Designing a minibinder for a YbjN domain-containing protein

The binder covers a surface made of strands, loops and part of a helix on a YbjN domain-containing protein from Gammaproteobacteria. Charged and polar side chains share this surface with nonpolar ones. None of these binders has been made or assayed, so all structures and outcomes are computed predictions.

The target sequence, possibly one domain of the protein: METFSEIAEFAREHFNAVHDEKFVLGLEIPTGREGRHQSVFLAEVKDDNDRRYLHLETTLGPLGQHDPLKVLRINLMLRVGYLAVGDLESVPFLKLCQNIDYRYLGQELLLETVRQLAEMGDEMEQTLTHGGDWF

The starting binder, 83 residues long: GEERELEVFREEVTSPKGRRLTVTATAKIVRVGDQYRVSVLYSVIGDRERPLKQISVYVSEERLEEYLEEARRLAERIAEALR

The two are predicted to dock like this:
């Protein structure tokens, strides 16, 4: 797939859209627990050389009192995706993210990645954030 | 079934940097057989609306109000985190 429009069109054929903008698409992804769906957001990002990447993310909740060092140690153990802190109106939120270079992005990789992020995010919300009781 | 939409939470907060934000949780509810499919969108509105997360579940008619109250309390915690 060569453009965000193509990526978005393909994604809508497989998942319901919950948010739709020119370079941002929110998807509703099954998480494997009976009937439960979680949102994963897709966006186009560029590096300093105008190379394009698909950024995928799902929000896990406010960072709160979680220990950032523990979060970084968990990152070392992940096989897919990474935990990051992103600011929302200057308040830090914990996110599960992935980036895929458009040059390597195929239909199967897209489908597998959104499913993996939704499933991992759902499990992390249940396990990691239950110490915080968020989602 | 027909879809109804219900705003289960709306609160304005002032962030630590003095910015005025509005936290919302909006539920879309569709009856499916003897259950409800409930989709709750949690958003923060500053200079623009930023969707945070959407969660969809099936709940029984008996649990519908309890689930909506759970969603309201979660949005309230998001609002507290933004203060």
């Amino acid at each position: 797939m060569e453009t965000f429009s193509e990526i978005a069109e393909f994604a809508r054929e497989h998942f319901n859209a919950v948010h739709d903008e020119k370079f941002v698409l929110g998807l509703e992804i099954p998480t494997g627990r009976e009937g439960r769906h979680q949102s994963v957001f897709l966006a186009e990002v560029k590096d300093d050389n105008d190379r394009r990447y698909l950024h995928l993310e799902t929000t896990l909740g406010p960072l709160g009192q979680h220990d950032p060092l523990k979060v970084l140690r968990i990152n070392l153990m992940l096989r897919v995706g990474y935990l990051a802190v992103g600011d929302l109106e200057s308040v830090p939120f914990l996110k599960l993210c992935q980036n895929i270079d458009y040059r390597y992005l195929g239909q199967e990789l897209l489908l597998e990645t959104v499913r993996q992020l939704a499933e991992m995010g759902d499990e992390m919300e249940q396990t990691l954030t239950h110490g915080g009781d968020w989602f | 079934g027909e879809e109804r939409e219900l705003e289960v939470f709306r609160e304005e907060v002032t962030s630590p940097k003095g910015r005025r934000l509005t936290v919302t949780a909006t539920a879309k509810i569709v009856r499916v057989g003897d259950q409800y499919r409930v989709s709750v969108l949690y958003s923060v509105i500053g200079d623009r609306e930023r969707p945070l997360k959407q969660i969809s579940v099936y709940v029984s008619e008996e649990r519908l109000e309890e689930y909506l109250e759970e969603a309201r309390r979660l949005a309230e915690r998001i609002a507290e985190a933004l203060r």

Target residues are always marked as such, and all others belong to the binder. Each design is built from the best design so far and compared with it, beginning with the starting binder.

Problem: Ser39, on binder strand 3, grazes target Glu28. Lys53, on strand 4, forms a salt bridge with target Glu125, rests against target Phe135, and hydrogen-bonds to the target's Gln38, Thr58 and Thr59 backbone. How would you describe the impact on binding of lysine in place of Ser39 and tyrosine in place of Lys53?

Solution: Strongly negative, according to the prediction. No reliable bound arrangement emerges. Tyrosine cannot supply lysine's positive charge, a plausible cause, although either replacement could contribute.

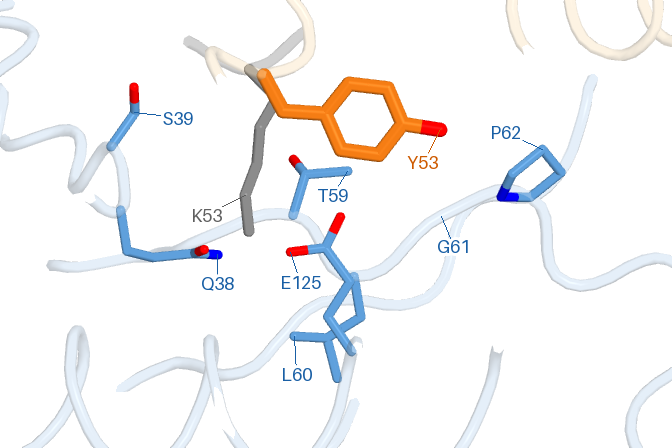
Tyrosine in place of Lys53 near target Gln38, Thr59 and Glu125, with the old side chain gray, the new one orange and target residues blue. These views use one predicted model apiece and draw its polar contacts as dashes; the text counts only contacts that most of the models share.

Problem: With only serine in place of Lys53, the partner of target Glu125 and Thr59, is binding tightened or loosened?

Solution: Greatly loosened, by the look of the prediction. The binder finds no convincing position on the target. Serine is uncharged and probably too short to reach lysine's polar partners.

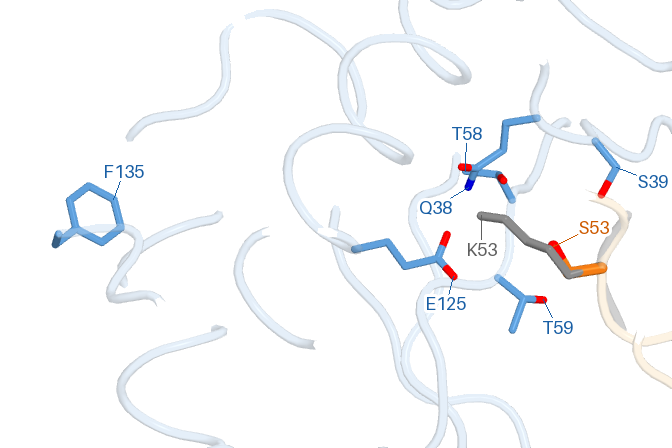
Serine in place of Lys53, with target Gln38, Thr58, Thr59 and Glu125.

Problem: Besides Lys53 at target Glu125, consider two helix residues: Arg77, against target Asp133 and Trp134, and Leu82, against target Val91 and Phe93. How does binding shift, if at all, with leucine in place of Lys53, methionine in place of Arg77 and glutamine in place of Leu82?

Solution: Predicted binding shifts far downward, leaving no dependable complex. Putting a nonpolar group among polar partners at 53, and the reverse at 82, may both be costly, but the replacements cannot be judged separately.

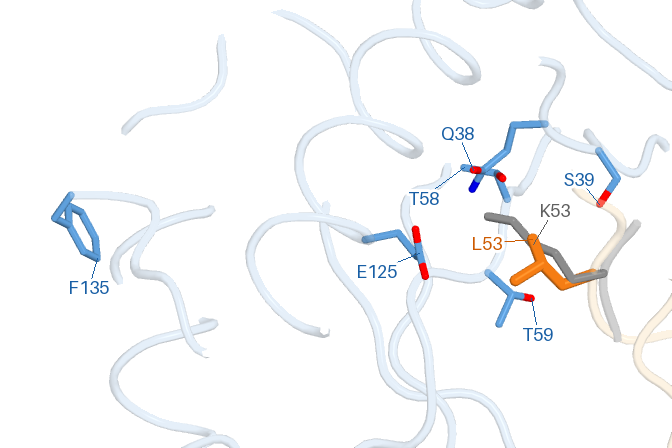
Leucine in place of Lys53, with target Gln38, Thr59, Glu125 and Phe135.

Problem: On strand 4, Gln54 touches target Val18 and pairs backbones with target Ser39, while Ser56 hydrogen-bonds to target Glu28 and pairs with target His37. Helix residue Leu74 meets target Trp134 and Phe135. Do tyrosine in place of Gln54, asparagine in place of Ser56 and isoleucine in place of Leu74 make the binder stickier?

Solution: No, it is predicted to be much less sticky. There is no trustworthy complex to inspect, so contacts cannot show which replacement is responsible.

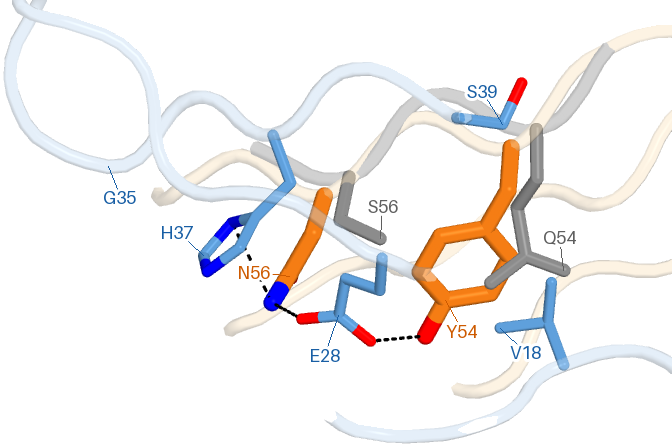
Tyrosine in place of Gln54 and asparagine in place of Ser56, with target Val18, Glu28, His37 and Ser39.

Problem: Ser56 offers its small hydroxyl group to target Glu28. So if I introduce leucine in place of Ser56, does binding go down?

Solution: No, predicted binding goes up, and this becomes the best design so far. Leu56 keeps the backbone bond to target His37 and lies against target His37 and Glu28. Gln54 now hydrogen-bonds to that glutamate, and Leu52 settles against target Thr59. The added packing appears to outweigh the lost links from Arg37 to target Glu28, Tyr42 to target Phe135 and Lys53 to target Thr58.

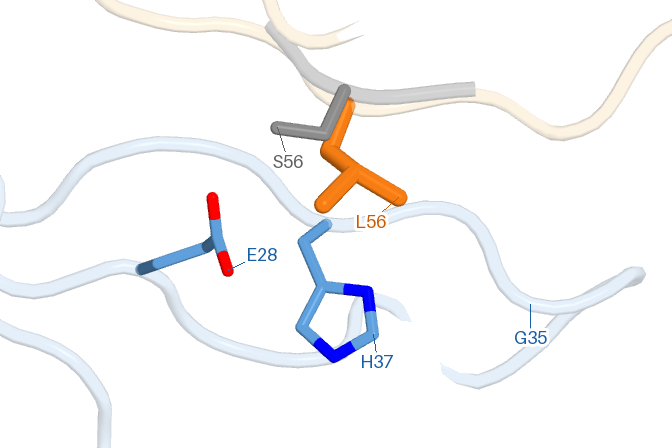
Leucine in place of Ser56, with target Glu28, Gly35 and His37.

Problem: In the Leu56 design, Arg19 on strand 2 forms a salt bridge with target Glu89. On strand 4, Leu52 contacts target Thr59 and Phe93, and Ile55 skims target Arg36, His37, Gln38 and Glu125. Up, down or flat: binding after leucine in place of Arg19, isoleucine in place of Leu52 and lysine in place of Ile55?

Solution: Far down, as computed. Leu19 loses the salt bridge, and Ile52 retains only its backbone bond. Lys55 pairs with target Asp122 and Glu125 but sits near the positive target Arg36. Pro16 and Leu82 also part from target Val91 and Phe93, respectively. The new salt bridges apparently cannot repay these costs.

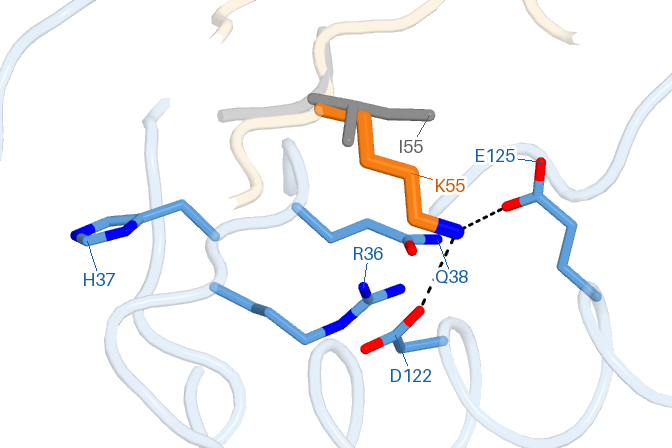
Lysine in place of Ile55, with target Arg36, Asp122 and Glu125.

Problem: Arg19 pairs with target Glu89, and helix residue Ala81 sits against target Pro62. What is the impact of proline in place of Arg19 and arginine in place of Ala81?

Solution: Very negative, the prediction suggests, with no credible docked structure. Proline removes a charge and may distort its strand, while arginine may crowd the spot alanine fills.

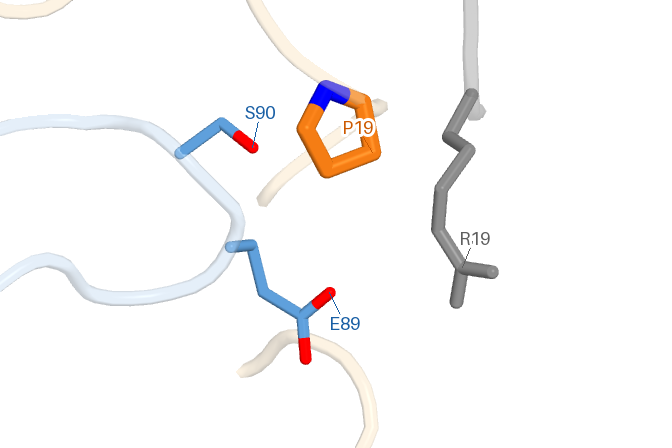
Proline in place of Arg19, with target Glu89 and Ser90.

Problem: Loop residue Lys17 touches target Ser90, next to the pairing of Arg19 with target Glu89. With glutamate in place of both Lys17 and Arg19, is binding tightened or loosened?

Solution: Sharply loosened in the model, and the binder's placement becomes uncertain. The acidic target loop probably repels the new negative charges.

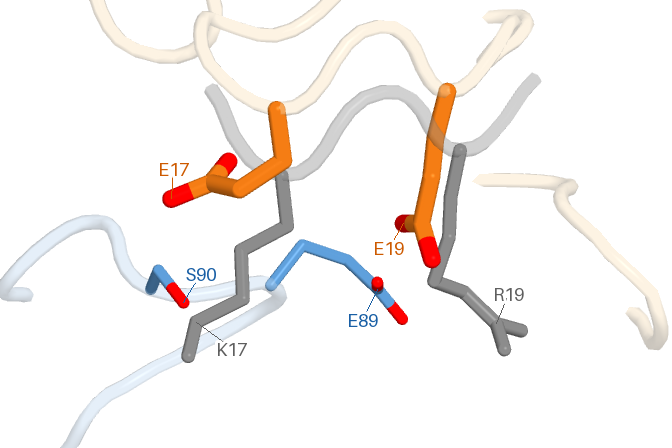
Glutamate in place of Lys17 and Arg19, with target Glu89 and Ser90.

Problem: Ile55 only brushes target Arg36, His37, Gln38 and Glu125. Can you tell me how binding shifts with valine in place of Ile55?

Solution: It is predicted to shift downward. Valine, one carbon smaller, no longer reaches target Glu125, but so faint a contact hardly explains the result.

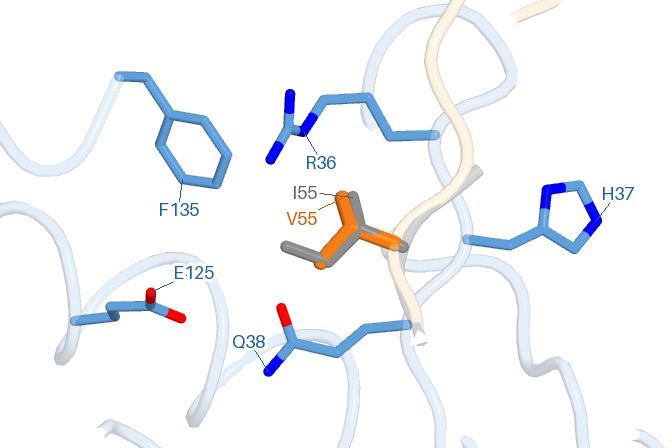
Valine in place of Ile55, with target Arg36, His37, Gln38 and Glu125.

Problem: Leu21 on strand 2 leans on target Glu89, while Gln54 touches target Val18 and hydrogen-bonds to target Glu28. Do aspartate in place of Leu21 and asparagine in place of Gln54 make the binder stickier?

Solution: No, it is expected to be far less sticky, and no well-defined complex appears. Aspartate may repel target Glu89, and the shorter asparagine may fall short of glutamine's partners.

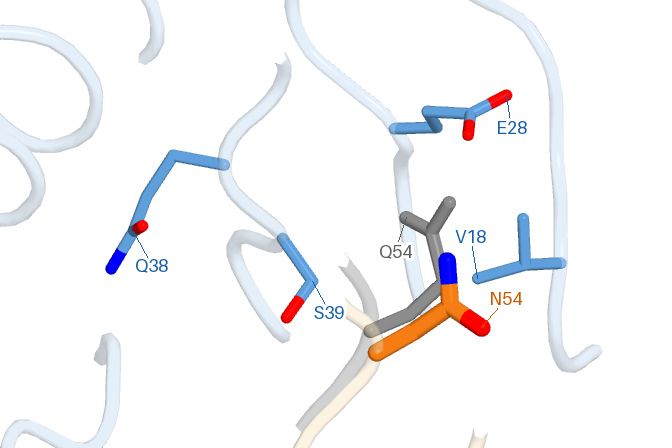
Asparagine in place of Gln54, with target Val18, Glu28 and Ser39.

Problem: Tyr42 on strand 3 has no lasting target contact in the best design so far. If I introduce phenylalanine in place of Tyr42, does binding go down?

Solution: Yes, predicted binding drops steeply. Phe42 makes no lasting contact either, and Gln54 stops packing against target Glu28. The contacts do not explain so large a loss, though the missing hydroxyl might support the binder's own structure.

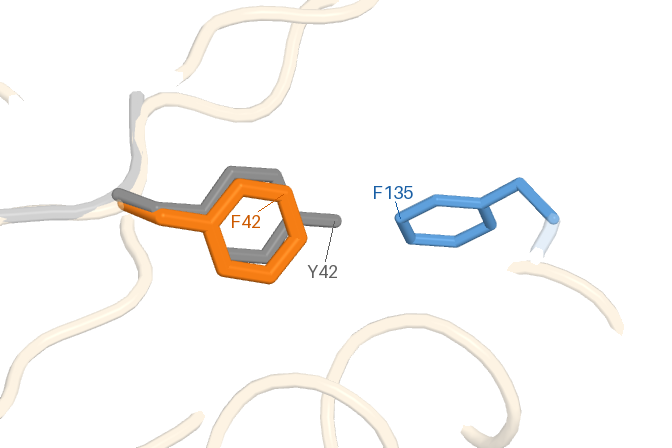
Phenylalanine in place of Tyr42, with target Phe135.

Problem: Arg48 and Lys53 on strand 4 form salt bridges with target Glu21 and Glu125, respectively, and Ala81 meets target Pro62. Up, down or flat: binding after lysine in place of Arg48, glycine in place of Lys53 and leucine in place of Ala81?

Solution: Down by a wide margin in the prediction, without a reliable binding mode. Losing Lys53 could be enough, judging by the serine design, though the other replacements may contribute.

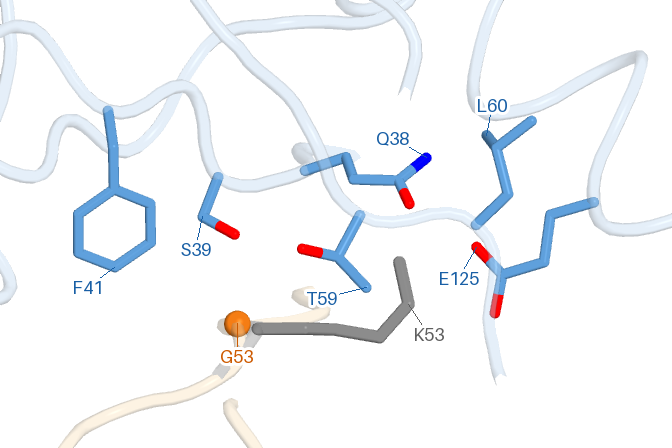
Glycine in place of Lys53, laid onto the earlier design's pose, with target Gln38, Thr59 and Glu125.

Problem: Pro51 on strand 4 nestles against target His19 and Phe41. Ile55 makes glancing contacts around target Arg36, and Arg77 now only grazes target Pro62 and Thr129. How would you describe the impact of leucine in place of Pro51, asparagine in place of Ile55 and threonine in place of Arg77?

Solution: Heavily negative, as modelled, and the complex cannot be placed with confidence. Leucine may fit the target's rings less well than proline, while asparagine tends to suit strands poorly and threonine helices. Any of these could matter.

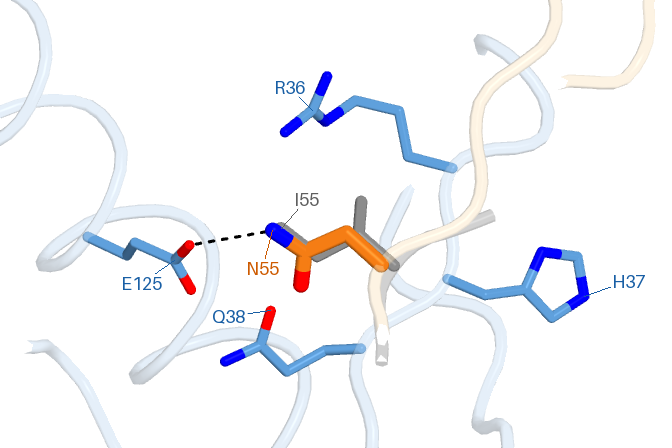
Asparagine in place of Ile55, with target Arg36, His37, Gln38 and Glu125.

Problem: Leu41 on strand 3 has no persistent target contact, Gln54 engages target Val18, Glu28 and Ser39, and Leu74 now just reaches target Glu125. With aspartate in place of Leu41, tyrosine in place of Gln54 and phenylalanine in place of Leu74, is binding tightened or loosened?

Solution: Tightened, by the look of the prediction, so all three join Leu56 in the best design so far. Tyr54 preserves glutamine's packing and hydrogen bonds, Phe74 rests on target Gly61, and Asp41 brushes target Val18. The aromatic rings may cover the surface more fully, but no single replacement can be credited. Tyr54 also appeared in an earlier design that fared badly, so its company seems to matter.

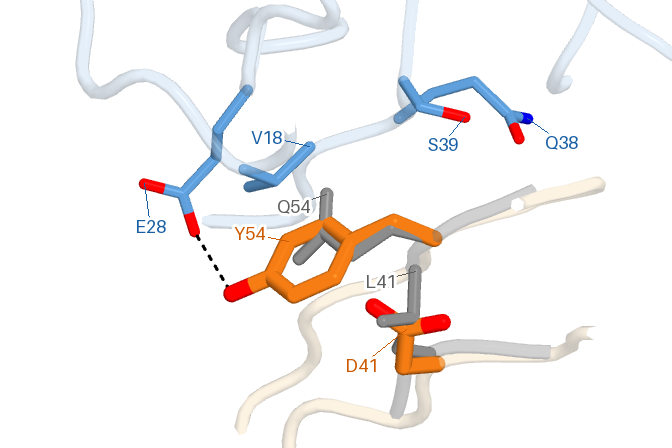
Tyrosine in place of Gln54 and aspartate in place of Leu41, with target Val18, Glu28 and Ser39.

Problem: Helix residue Glu70 has no regular partner on the target. How does binding shift, if at all, with glutamine in place of Glu70?

Solution: Predicted binding hardly shifts, and Glu70 stays. Gln70 only skims target His130, so this position is probably too peripheral for its charge to matter.

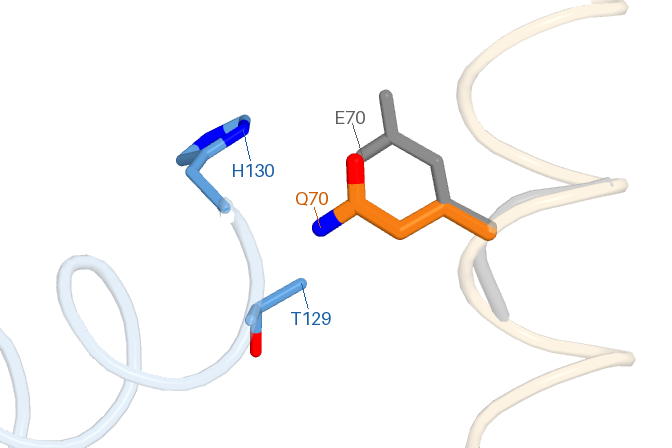
Glutamine in place of Glu70, with target Thr129 and His130.

Problem: Ile55 still lightly touches target Arg36, His37, Gln38 and Glu125. With Asp41, Tyr54 and Phe74 present, does valine in place of Ile55 make the binder stickier?

Solution: No, it is computed to be about equally sticky, and Ile55 stays. Valine again loses touch with target Glu125, which suggests that its earlier cost depended on the surrounding design.

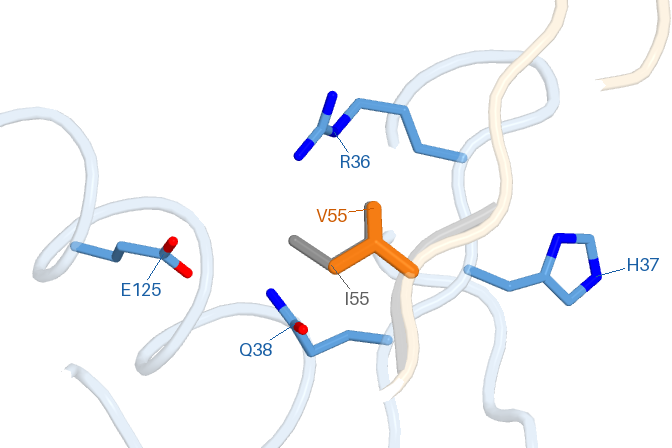
Valine in place of Ile55, beside target Arg36, His37, Gln38 and Glu125.

Problem: Ser43 on strand 3 makes no consistent target contact, and Val57 on strand 4 lies against target Arg36. If I introduce isoleucine in place of Ser43 and alanine in place of Val57, does binding go down?

Solution: No, predicted binding goes up, and both replacements are carried forward. Ala57 still meets target Arg36 and Ile43 gains no steady partner, so the contacts leave the gain unexplained. Isoleucine favors strands and might stabilize the binder's sheet, but the two effects are not separated.

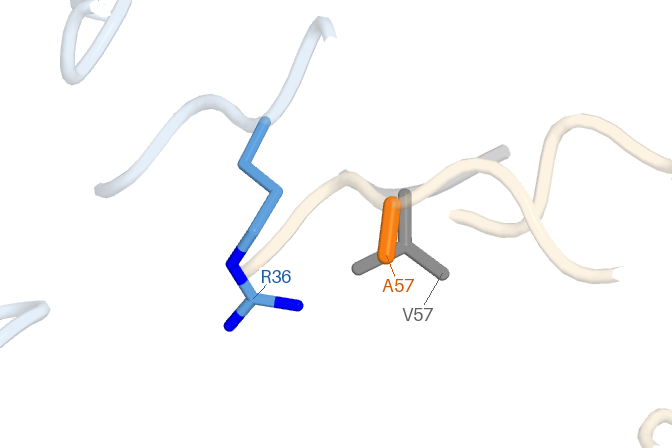
Alanine in place of Val57, with target Arg36.

Problem: Ile55 now grazes target Arg36, His37 and Glu125, while Glu70 still lacks a target partner. Up, down or flat: binding after valine in place of Ile55 and glutamine in place of Glu70?

Solution: About flat in the prediction, and neither is kept. Val55 makes only light contacts and Gln70 none that last, although Lys17 gains a contact with target Ser90. Both replacements seem tolerated here.

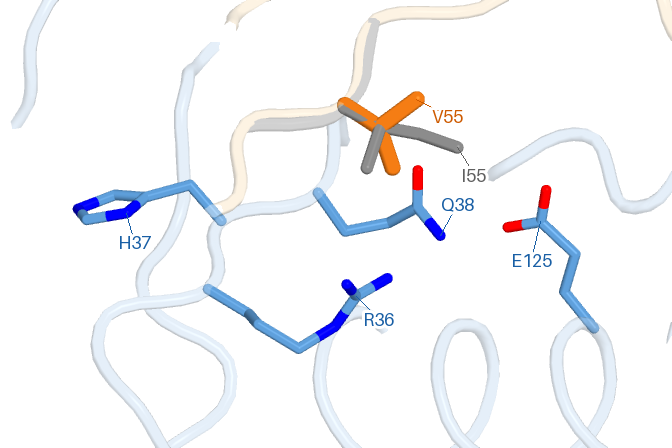
Valine in place of Ile55, near target Arg36, His37, Gln38 and Glu125.

The best design overall carries Asp41, Ile43, Tyr54, Leu56, Ala57 and Phe74, and is predicted to bind far better than the starting binder.

Its sequence: GEERELEVFREEVTSPKGRRLTVTATAKIVRVGDQYRVSVDYIVIGDRERPLKYILAYVSEERLEEYLEEARRFAERIAEALR

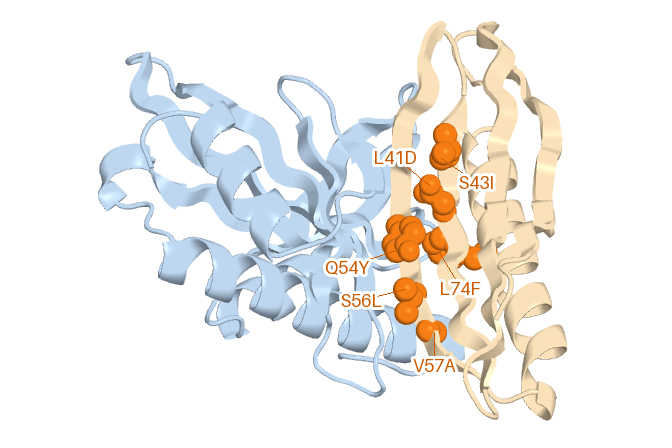
The whole final complex, with the target pale blue, the binder pale orange and the side chains that differ from the start as orange spheres.

What does this target want from a binder? The predictions favor an interface built on strand 4, with backbone hydrogen bonds from binder positions 52, 54 and 56 to target Thr59, Ser39 and His37. Along it they favor a long, positive lysine at 53 for target Glu125, and nonpolar leucine over serine at 56. Position 54 suits a side chain that both covers target Val18 and hydrogen-bonds to target Glu28, as glutamine and tyrosine can.

Around that strand, the favored design uses nonpolar packing: Pro51 against target His19 and Phe41, Leu52, Ile78 and Leu82 around target Phe93, and Phe74 and a small Ala81 over target Gly61 and Pro62. Arg19 and Arg50 supply positive charge for target Glu89. Asp41, Tyr54 and Phe74 are supported only as a group, as are Ile43 and Ala57.

The predictions argue most directly against giving up Lys53 or the hydroxyl of Tyr42, and they show no benefit from shortening Ile55 or neutralizing Glu70. Less directly, through combined replacements, they disfavor losing Arg19, placing acidic side chains near target Glu89 and adding bulk at position 81.